Researcher: The target is an ABM domain-containing protein from Bacillaceae: MVVEHAMLIIKKELVEEFIKTINEAFPILSSSEGYLSHKLLRNKENPTQFILVVNWRNLEDHLDGFVGSAKFKKWDSILSRFYDSYPNVLHYTEVTYWV

The starting nanobody, numbered sequentially along its chain, is: EVQLVESGGGVVQPGRSLRLSCAASGFKLSTSVMHWVRQAPGKGLEWIGYINYGGHTNYNPSLKSLVTISRDDSTNTLYLQMNSLRAEDTAIYYCAKAPLLVQNPGNLDGLEYWGKGTLVTVSS

Co-folded model of the target and the binder:
């Protein structure tokens, strides 16, 4: 399992429309092969910033399966006008160690 | 194997335009963040700009009016269009690939694969 972490920095005047629009767009993301789950987090200190967290079966399902697909082109065409800067995306694996 | 091969360099007169190419293999440009970087004789590396996996561009503010980055996903080829060339644009021009989807404007330290470069000489 790989965790996508997308930093979303949204134009101040478009934040409420963005929230509505991305919620309507999530079926495009969730229809992708290897998608497992997602959550959208809003930064409390800077409420124009969000983190989209997506759990993928593996890295290739995100990169080749989604980003390299027509589904991503549709996703991007719906959302890109909201971005104050284009999303910075990193990938993580869960650390299964604890106290 | 990731490979990047720049071409299109040469001697051009001041005021002319030139388009450089970067042929990519071993990965898809459409799922990558690609940069153009140049190095003038005796100078450090200067970041020109990038094109990201969504096709969106970001440019060095000092060069923004003179350059355009584009790509052709069907041929997996990255381009740099340069206009109104000046003697100070004489440099070796490189294309470079960021890791995965990382897109840090102006940050050259994070670039993982580089071409060998193509020389552009602006001379009358």
């Amino acid at each position: 399992m790989v965790v996508e972490h997308a930093m979303l920095i949204i134009k101040k005047e478009l934040v409420e429309e963005f929230i509505k629009t991305i919620n309507e767009a999530f079926p495009i993301l969730s229809s992708s092969e290897g998608y497992l789950s997602h959550k959208l987090l809003r930064n409390k200190e800077n409420p124009t910033q969000f983190i989209l967290v997506v759990n993928w079966r593996n890295l290739e399902d995100h990169l080749d399966g989604f980003v390299g697909s027509a589904k991503f082109k549709k996703w991007d065409s719906i959302l890109s006008r909201f971005y104050d800067s284009y999303p910075n995306v990193l990938h993580y694996t869960e650390v299964t160690y604890w106290v | 194997e990731v490979q990047l091969v720049e071409s299109g360099g040469g001697v051009v007169q001041p005021g002319r335009s030139l388009r450089l190419s970067c042929a990519a293999s071993g990965f898809k440009l459409s799922t990558s963040v690609m940069h153009w970087v140049r190095q003038a004789p005796g100078k450090g590396l200067e970041w020109i700009g990038y094109i990201n996996y969504g096709g969106h561009t970001n440019y060095n503010p000092s060069l923004k009016s003179l350059v355009t980055i584009s790509r052709d996903d069907s041929t997996n080829t990255l381009y740099l269009q340069m206009n109104s060339l000046r003697a100070e644009d004489t440099a070796i021009y490189y294309c470079a690939k960021a890791p995965l989807l990382v897109q840090n404007p102006g940050n050259l330290d994070g670039l993982e694969y580089w071409g060998k470069g193509t020389l552009v000489t602006v001379s009358s």

Modeller: All structures and binding changes here are computational predictions, not experimental observations.

Researcher: What does Q103M, in the binder's CDR3, do?

Modeller: It is predicted to be very harmful. Gln103 hydrogen-bonds to the backbone of target Tyr86 and Pro87 and rests against Tyr86, whereas the mutant has no reliable bound pose. Methionine lacks the amide, so lost hydrogen bonding is a plausible cause.

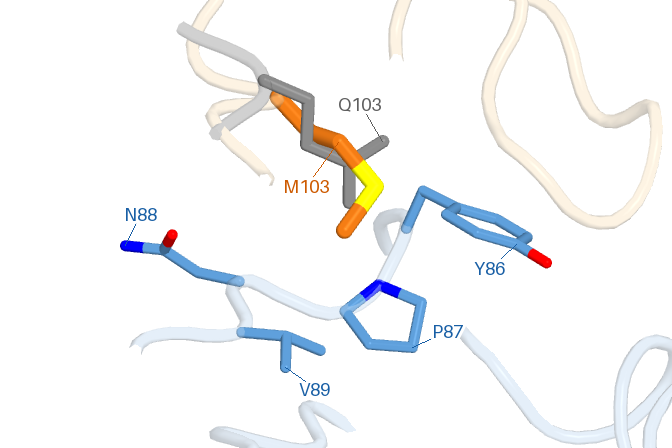
Q103M beside target Tyr86, Pro87 and Asn88, with the old side chain gray, the new one orange and target residues blue. Throughout, dashed lines are the polar contacts of just the one model drawn; the description keeps to bonds found in a majority of the models.

Researcher: And N52Y, in CDR2?

Modeller: This mutant is expected to be a far weaker binder. Asn52 lies against target Tyr86, and with tyrosine there the nanobody cannot be placed with confidence. The ring may need more room than this spot comfortably offers.

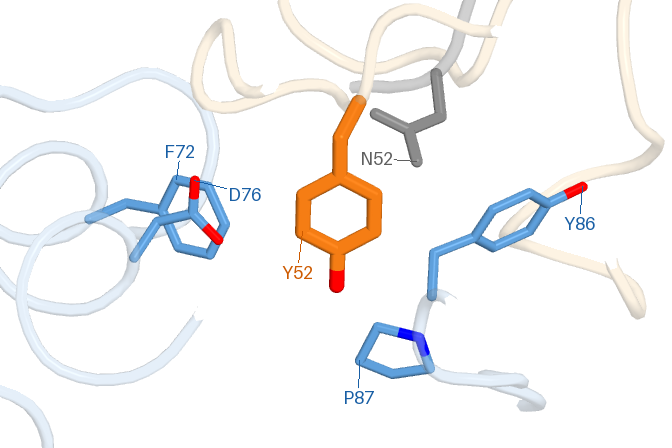
N52Y with target Phe72, Asp76, Tyr86 and Pro87.

Researcher: What about G54R, in the same loop?

Modeller: It is predicted to impair binding severely. Gly54 only grazes target Phe72, Asp76 and Tyr86, and no dependable complex emerges with arginine. A long, charged side chain probably fits poorly beside the two rings, even with an aspartate nearby.

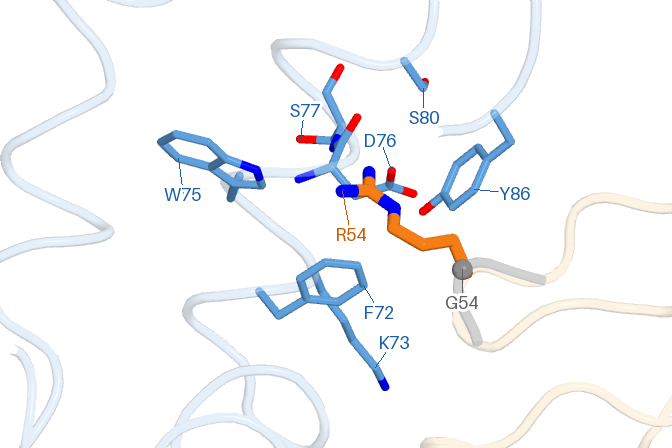
G54R laid onto the parent's pose, near target Phe72, Asp76 and Tyr86.

Researcher: How do L100Q and Q103I fare together in CDR3?

Modeller: The pair is predicted to be very harmful. Leu100 brushes target Leu59, Leu63 and His91, while Gln103 bonds to the target backbone. The mutant's placement is uncertain. Isoleucine's side chain cannot form hydrogen bonds, echoing methionine, but its effect cannot be separated from that of L100Q.

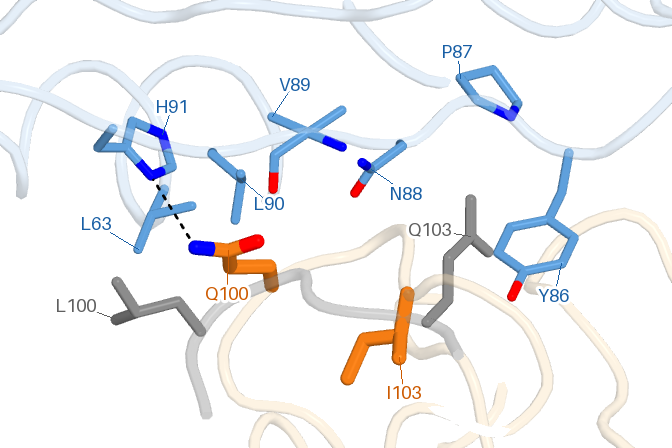
L100Q and Q103I with target Leu63, Tyr86, Pro87 and His91.

Researcher: What happens with G54A?

Modeller: It is predicted to improve binding, and this mutant becomes the parent sequence. Ala54 packs against target Phe72 and Tyr86, which glycine hardly reaches. A methyl group seems to fill a small hydrophobic gap where arginine would be too large. The gain comes although binder His56 loses its hydrogen bond to target Asp76.

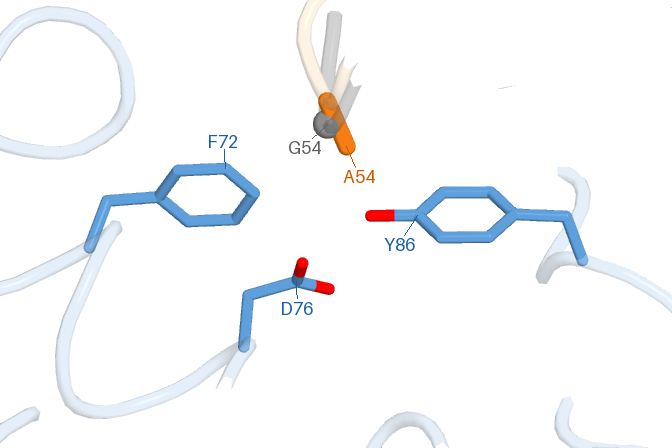
G54A with target Phe72, Asp76 and Tyr86.

Researcher: On that background, what does Q103T do?

Modeller: It is predicted to be harmless, without being a gain, so the parent sequence stays. Gln103 here bonds to the backbone of target Pro87, while Thr103 instead uses its own backbone to bond to target Asn88. One polar contact may compensate for the other.

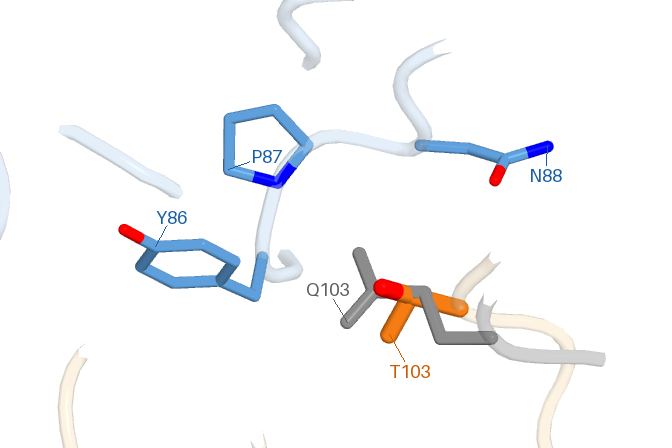
Q103T with target Tyr86, Pro87 and Asn88.

Researcher: And Q103N with its CDR3 neighbour N104I?

Modeller: This is expected to be a stronger binder, and both substitutions are carried forward. Asn103 keeps the bond to the backbone of target Pro87 and adds one from its own backbone to target Asn88. Ile104 settles against Asn88, which Asn104 only skims. Meanwhile, binder Leu101 takes over from Thr31 in contacting target Val67. The shorter amide may suit this stretch of the target, though neither substitution is isolated.

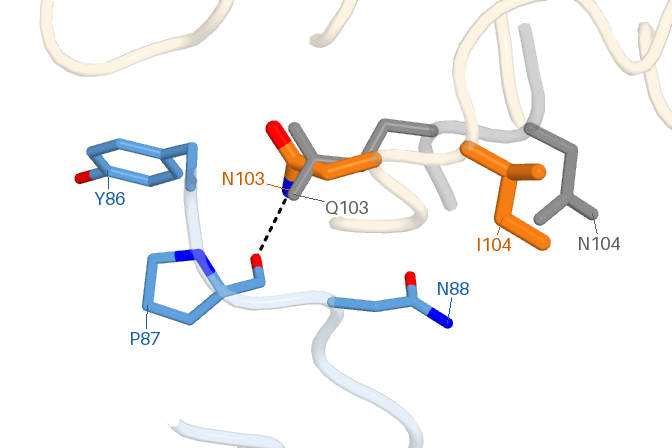
Q103N and N104I with target Tyr86, Pro87 and Asn88.

Researcher: What about N52M plus H56T in CDR2?

Modeller: Together they are predicted to impair binding greatly. Asn52 and His56 both lean on target Tyr86, and the mutant has no trustworthy pose. Changing two of that ring's partners may spoil the fit around it, but either substitution could be responsible.

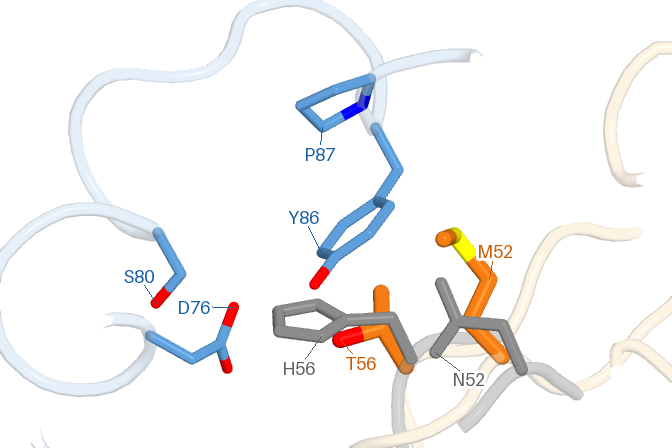
N52M and H56T laid onto the parent's pose, near target Asp76, Tyr86 and Pro87.

Researcher: How does T31S, in CDR1, do with A54T?

Modeller: A much weaker binder is expected. Thr31 only lightly touches target Leu63 and Gly68, while Ala54 sits against target Phe72 and Tyr86. No convincing pose shows the new contacts. Branched threonine may overfill the space that suits alanine, although T31S could also contribute.

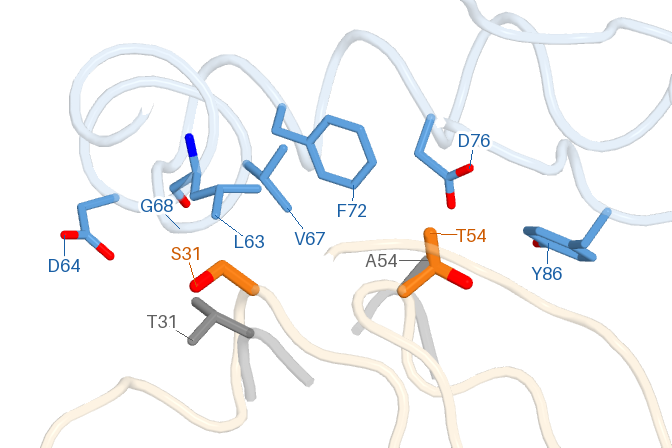
T31S and A54T with target Leu63, Gly68, Phe72 and Tyr86.

Researcher: And H56S combined with L101N in CDR3?

Modeller: That combination is predicted to be very harmful. His56 contacts target Tyr86, and Leu101 nestles among target Leu63, Val67, Val89 and His91. How the mutant would sit is unresolved. A polar amide is probably a poor match for that largely hydrophobic patch, and serine offers Tyr86 less surface, but their shares are unknown.

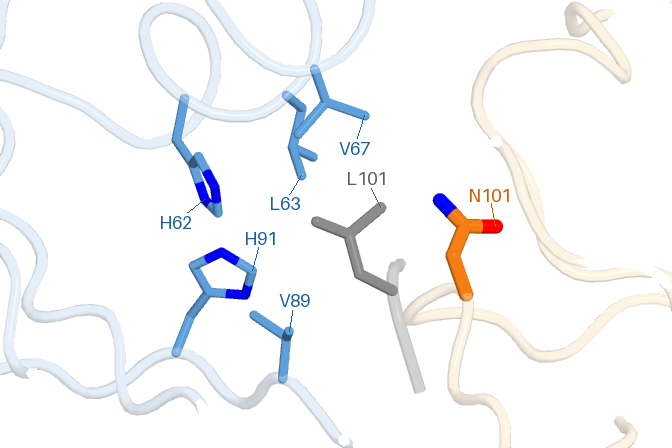
L101N laid onto the parent's pose, among target Leu63, Val67, Val89 and His91.

Researcher: What if A54G and N103Q restore two starting residues?

Modeller: The mutant is expected to be a weaker binder. Gly54 gives up close packing with target Phe72 and Tyr86. Gln103 touches Tyr86 and still bonds to target Pro87, but loses the bond to Asn88. Binder Ile104 also leaves Asn88, and Thr31 replaces Leu101 at target Val67. This suggests that Ile104 alone cannot sustain the earlier gains.

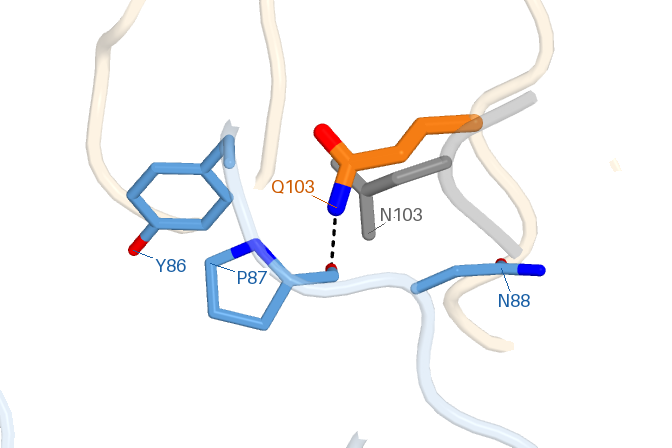
N103Q with target Tyr86, Pro87 and Asn88.

Researcher: What does L100G do in CDR3?

Modeller: It is predicted to be helpful and enters the parent sequence. Leu100 rests on target Leu59, whereas Gly100 just brushes target Val89 and Leu90. Elsewhere, binder Lys28 gains a salt bridge with target Asp64, and Thr31 meets target Leu63 and Val67. In exchange, Asn52 loosens from target Tyr86, and Leu101 from Val67 and His91. Removing the side chain may let the nanobody settle with CDR1 closer to the target.

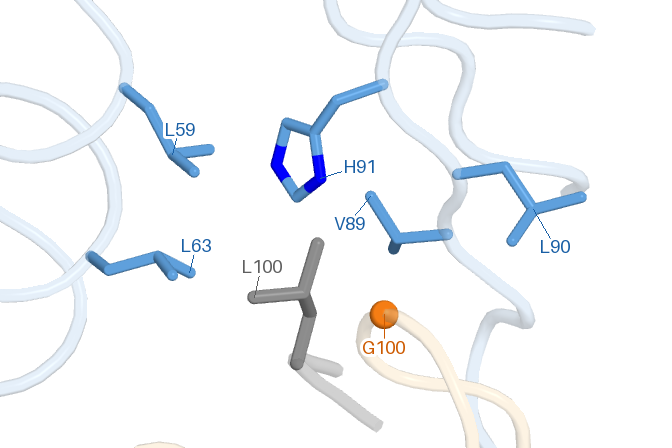
L100G with target Leu59, Val89, Leu90 and His91.

Researcher: How about N52H with G100T?

Modeller: They are predicted to impair binding sharply. His52 packs against target Tyr86, which Asn52 now scarcely touches, and position 100 trades faint contacts with target Val89 and Leu90 for one with His91. Binder Leu101 regains His91, but the Lys28 salt bridge disappears, Thr31 leaves target Leu63, and Tyr53 leaves Tyr86. Added bulk at either position might undo the parent's seating.

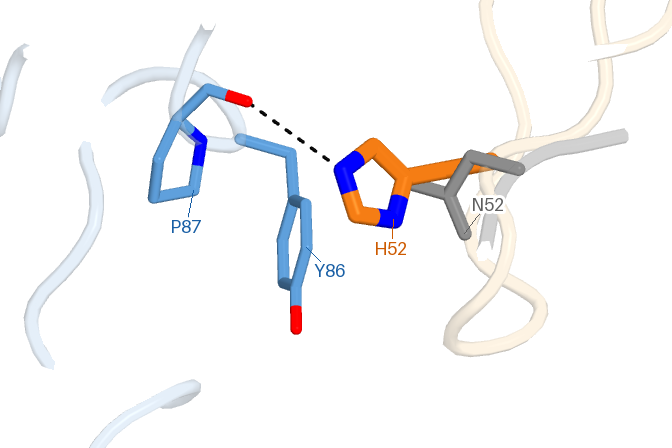
N52H with target Tyr86 and Pro87.

Researcher: And T31M in CDR1 with Y53D in CDR2?

Modeller: This mutant is expected to be a far weaker binder. Thr31 contacts target Leu63 and Val67, while Tyr53 lies against target Phe72 and Tyr86 and bonds to the Pro87 backbone. No reliable arrangement is found for the mutant. Aspartate puts a charge where a ring meets other rings, which is probably costly, though the longer methionine could also interfere.

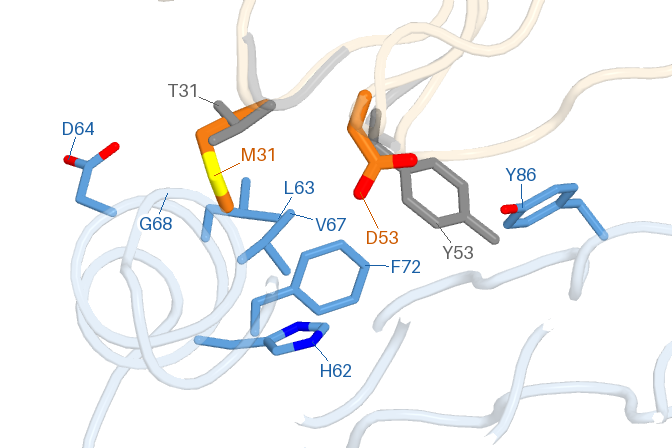
T31M and Y53D laid onto the parent's pose, near target Leu63, Val67, Phe72 and Tyr86.

Researcher: What comes of V102I and G110A, both in CDR3?

Modeller: They are predicted to be harmless but bring no clear benefit, and neither is kept. Val102 touches target Leu90, and Ile102 reaches target Asn88 as well. Position 110 makes no lasting target contact with either residue. An added contact need not mean a better design.

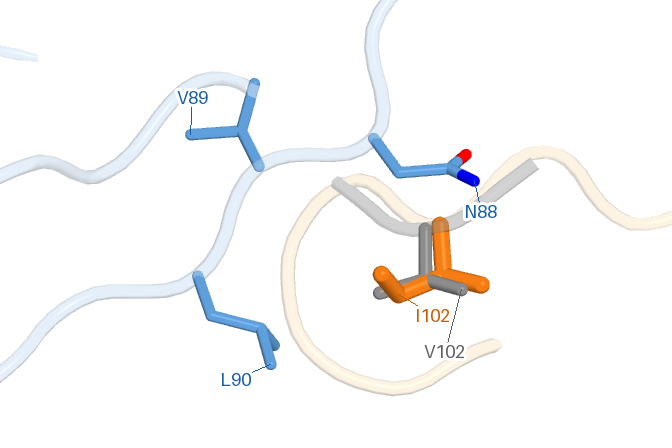
V102I with target Asn88, Val89 and Leu90.

Researcher: What about I104S?

Modeller: Predicted binding is essentially unchanged, and the parent sequence keeps isoleucine. By now Ile104 only grazes target Asn88, and Ser104 has no persistent contact. A large hydrophobic side chain therefore seems dispensable here.

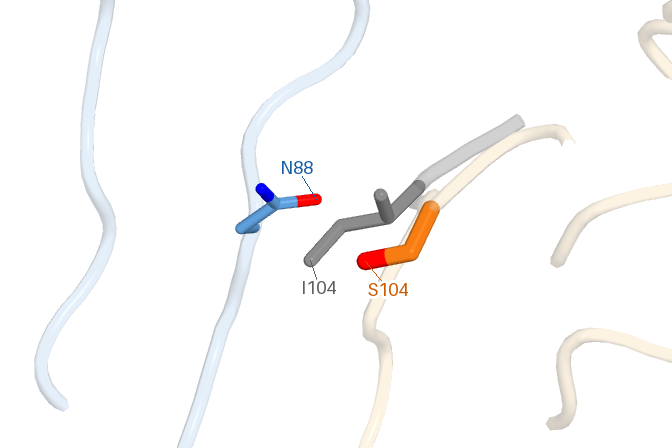
I104S with target Asn88.

Researcher: And L29I in CDR1 with V102L?

Modeller: The pair is predicted to improve binding, and both join the parent sequence. Leu102 covers target Asn88 as well as Leu90, which valine already touches. Residue 29 has no stable target contact before or after. Since Ile102 reaches the same residues without a gain, the contacts do not explain this result. Leucine's shape or an indirect effect of Ile29 could matter.

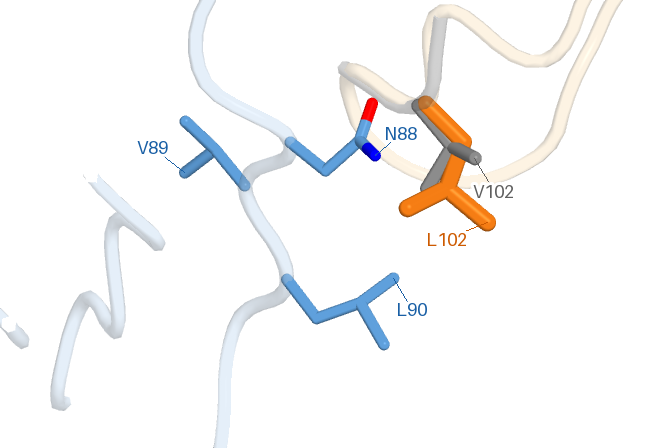
V102L with target Asn88, Val89 and Leu90.

Researcher: What does N52W do?

Modeller: It is predicted to be very harmful. Where Asn52 skims target Tyr86, Trp52 presses on Tyr86 and Pro87 and bonds to the Pro87 backbone. Binder His56 gains a bond to target Asp76, and Asn103 gains packing and a bond with Tyr86. However, binder Tyr53 loses its hold on Tyr86 and Pro87, and Lys28 no longer packs against target Asp64. Tryptophan appears to displace interactions worth more than those it adds.

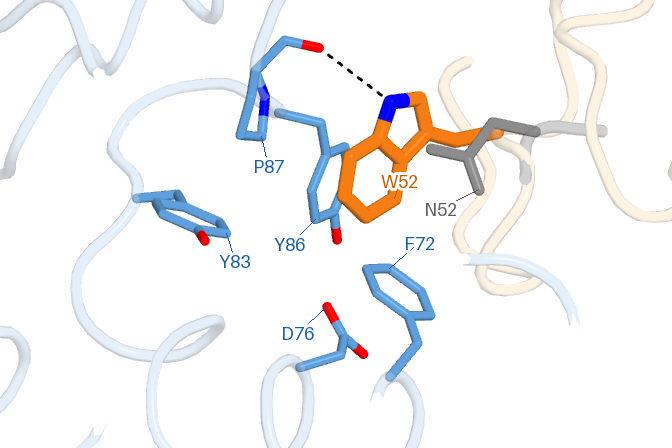
N52W with target Phe72, Asp76, Tyr86 and Pro87.

Researcher: How does Y53T fare?

Modeller: A much weaker binder is expected. Thr53 touches target Val67, giving up tyrosine's packing with target Phe72 and Tyr86 and its bond to Pro87. Binder Asn52 regains Tyr86, but Lys28 loses packing with target Asp64, and Asn103 loses a bond to target Asn88. Threonine is probably too short to stand in for the ring and its distant hydroxyl.

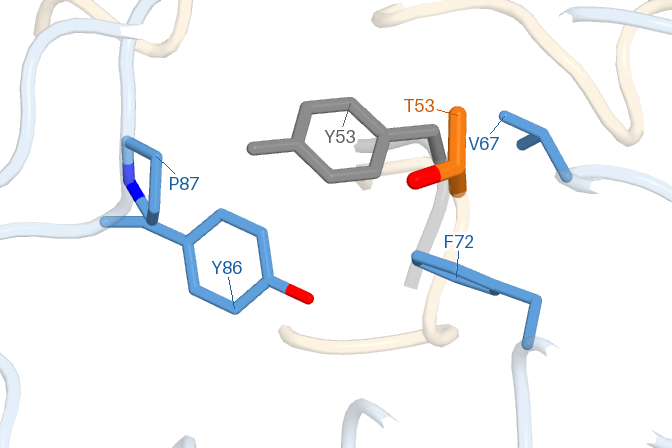
Y53T with target Val67, Phe72, Tyr86 and Pro87.

Researcher: Which design comes out best overall?

Modeller: The one carrying L29I, G54A, L100G, V102L, Q103N and N104I. It is expected to be a far stronger binder than the start, and its interface is predicted with confidence: EVQLVESGGGVVQPGRSLRLSCAASGFKISTSVMHWVRQAPGKGLEWIGYINYAGHTNYNPSLKSLVTISRDDSTNTLYLQMNSLRAEDTAIYYCAKAPGLLNIPGNLDGLEYWGKGTLVTVSS

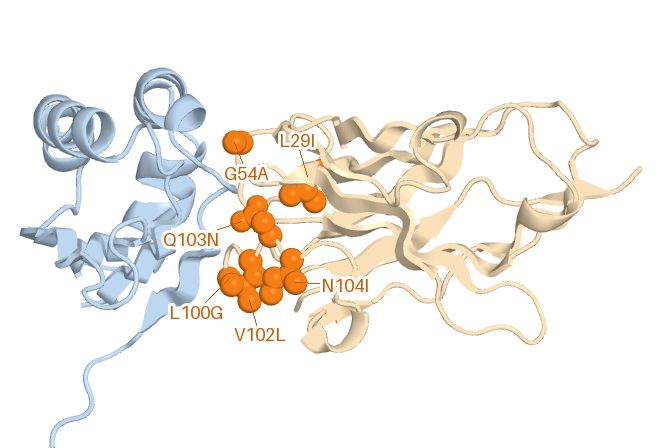
The final complex, with the target pale blue, the binder pale orange and side chains that differ from the start as orange spheres.

Researcher: So what does this target want from a binder?

Modeller: At target Phe72 and Tyr86, the predictions favor a tyrosine at binder position 53 and a small alanine at 54, with His56 alongside. In CDR3, they favor hydrophobic Leu101 against target Leu63 and Val89, where it also pairs backbone to backbone with Val89, and Leu102 over target Asn88 and Leu90. Position 103 suits a short polar residue, with asparagine bonding to the target's Pro87 backbone and Asn88. Glycine at 100 seems to let binder Lys28 pair with target Asp64 and Thr31 rest on target Leu63 and Val67, while position 104 accepts serine or isoleucine.

The predictions disfavor larger replacements for Asn52, losing the ring at 53, arginine at 54 and methionine at 103. Threonine at 54, asparagine at 101 and isoleucine at 103 also look risky, though that evidence comes only from paired substitutions.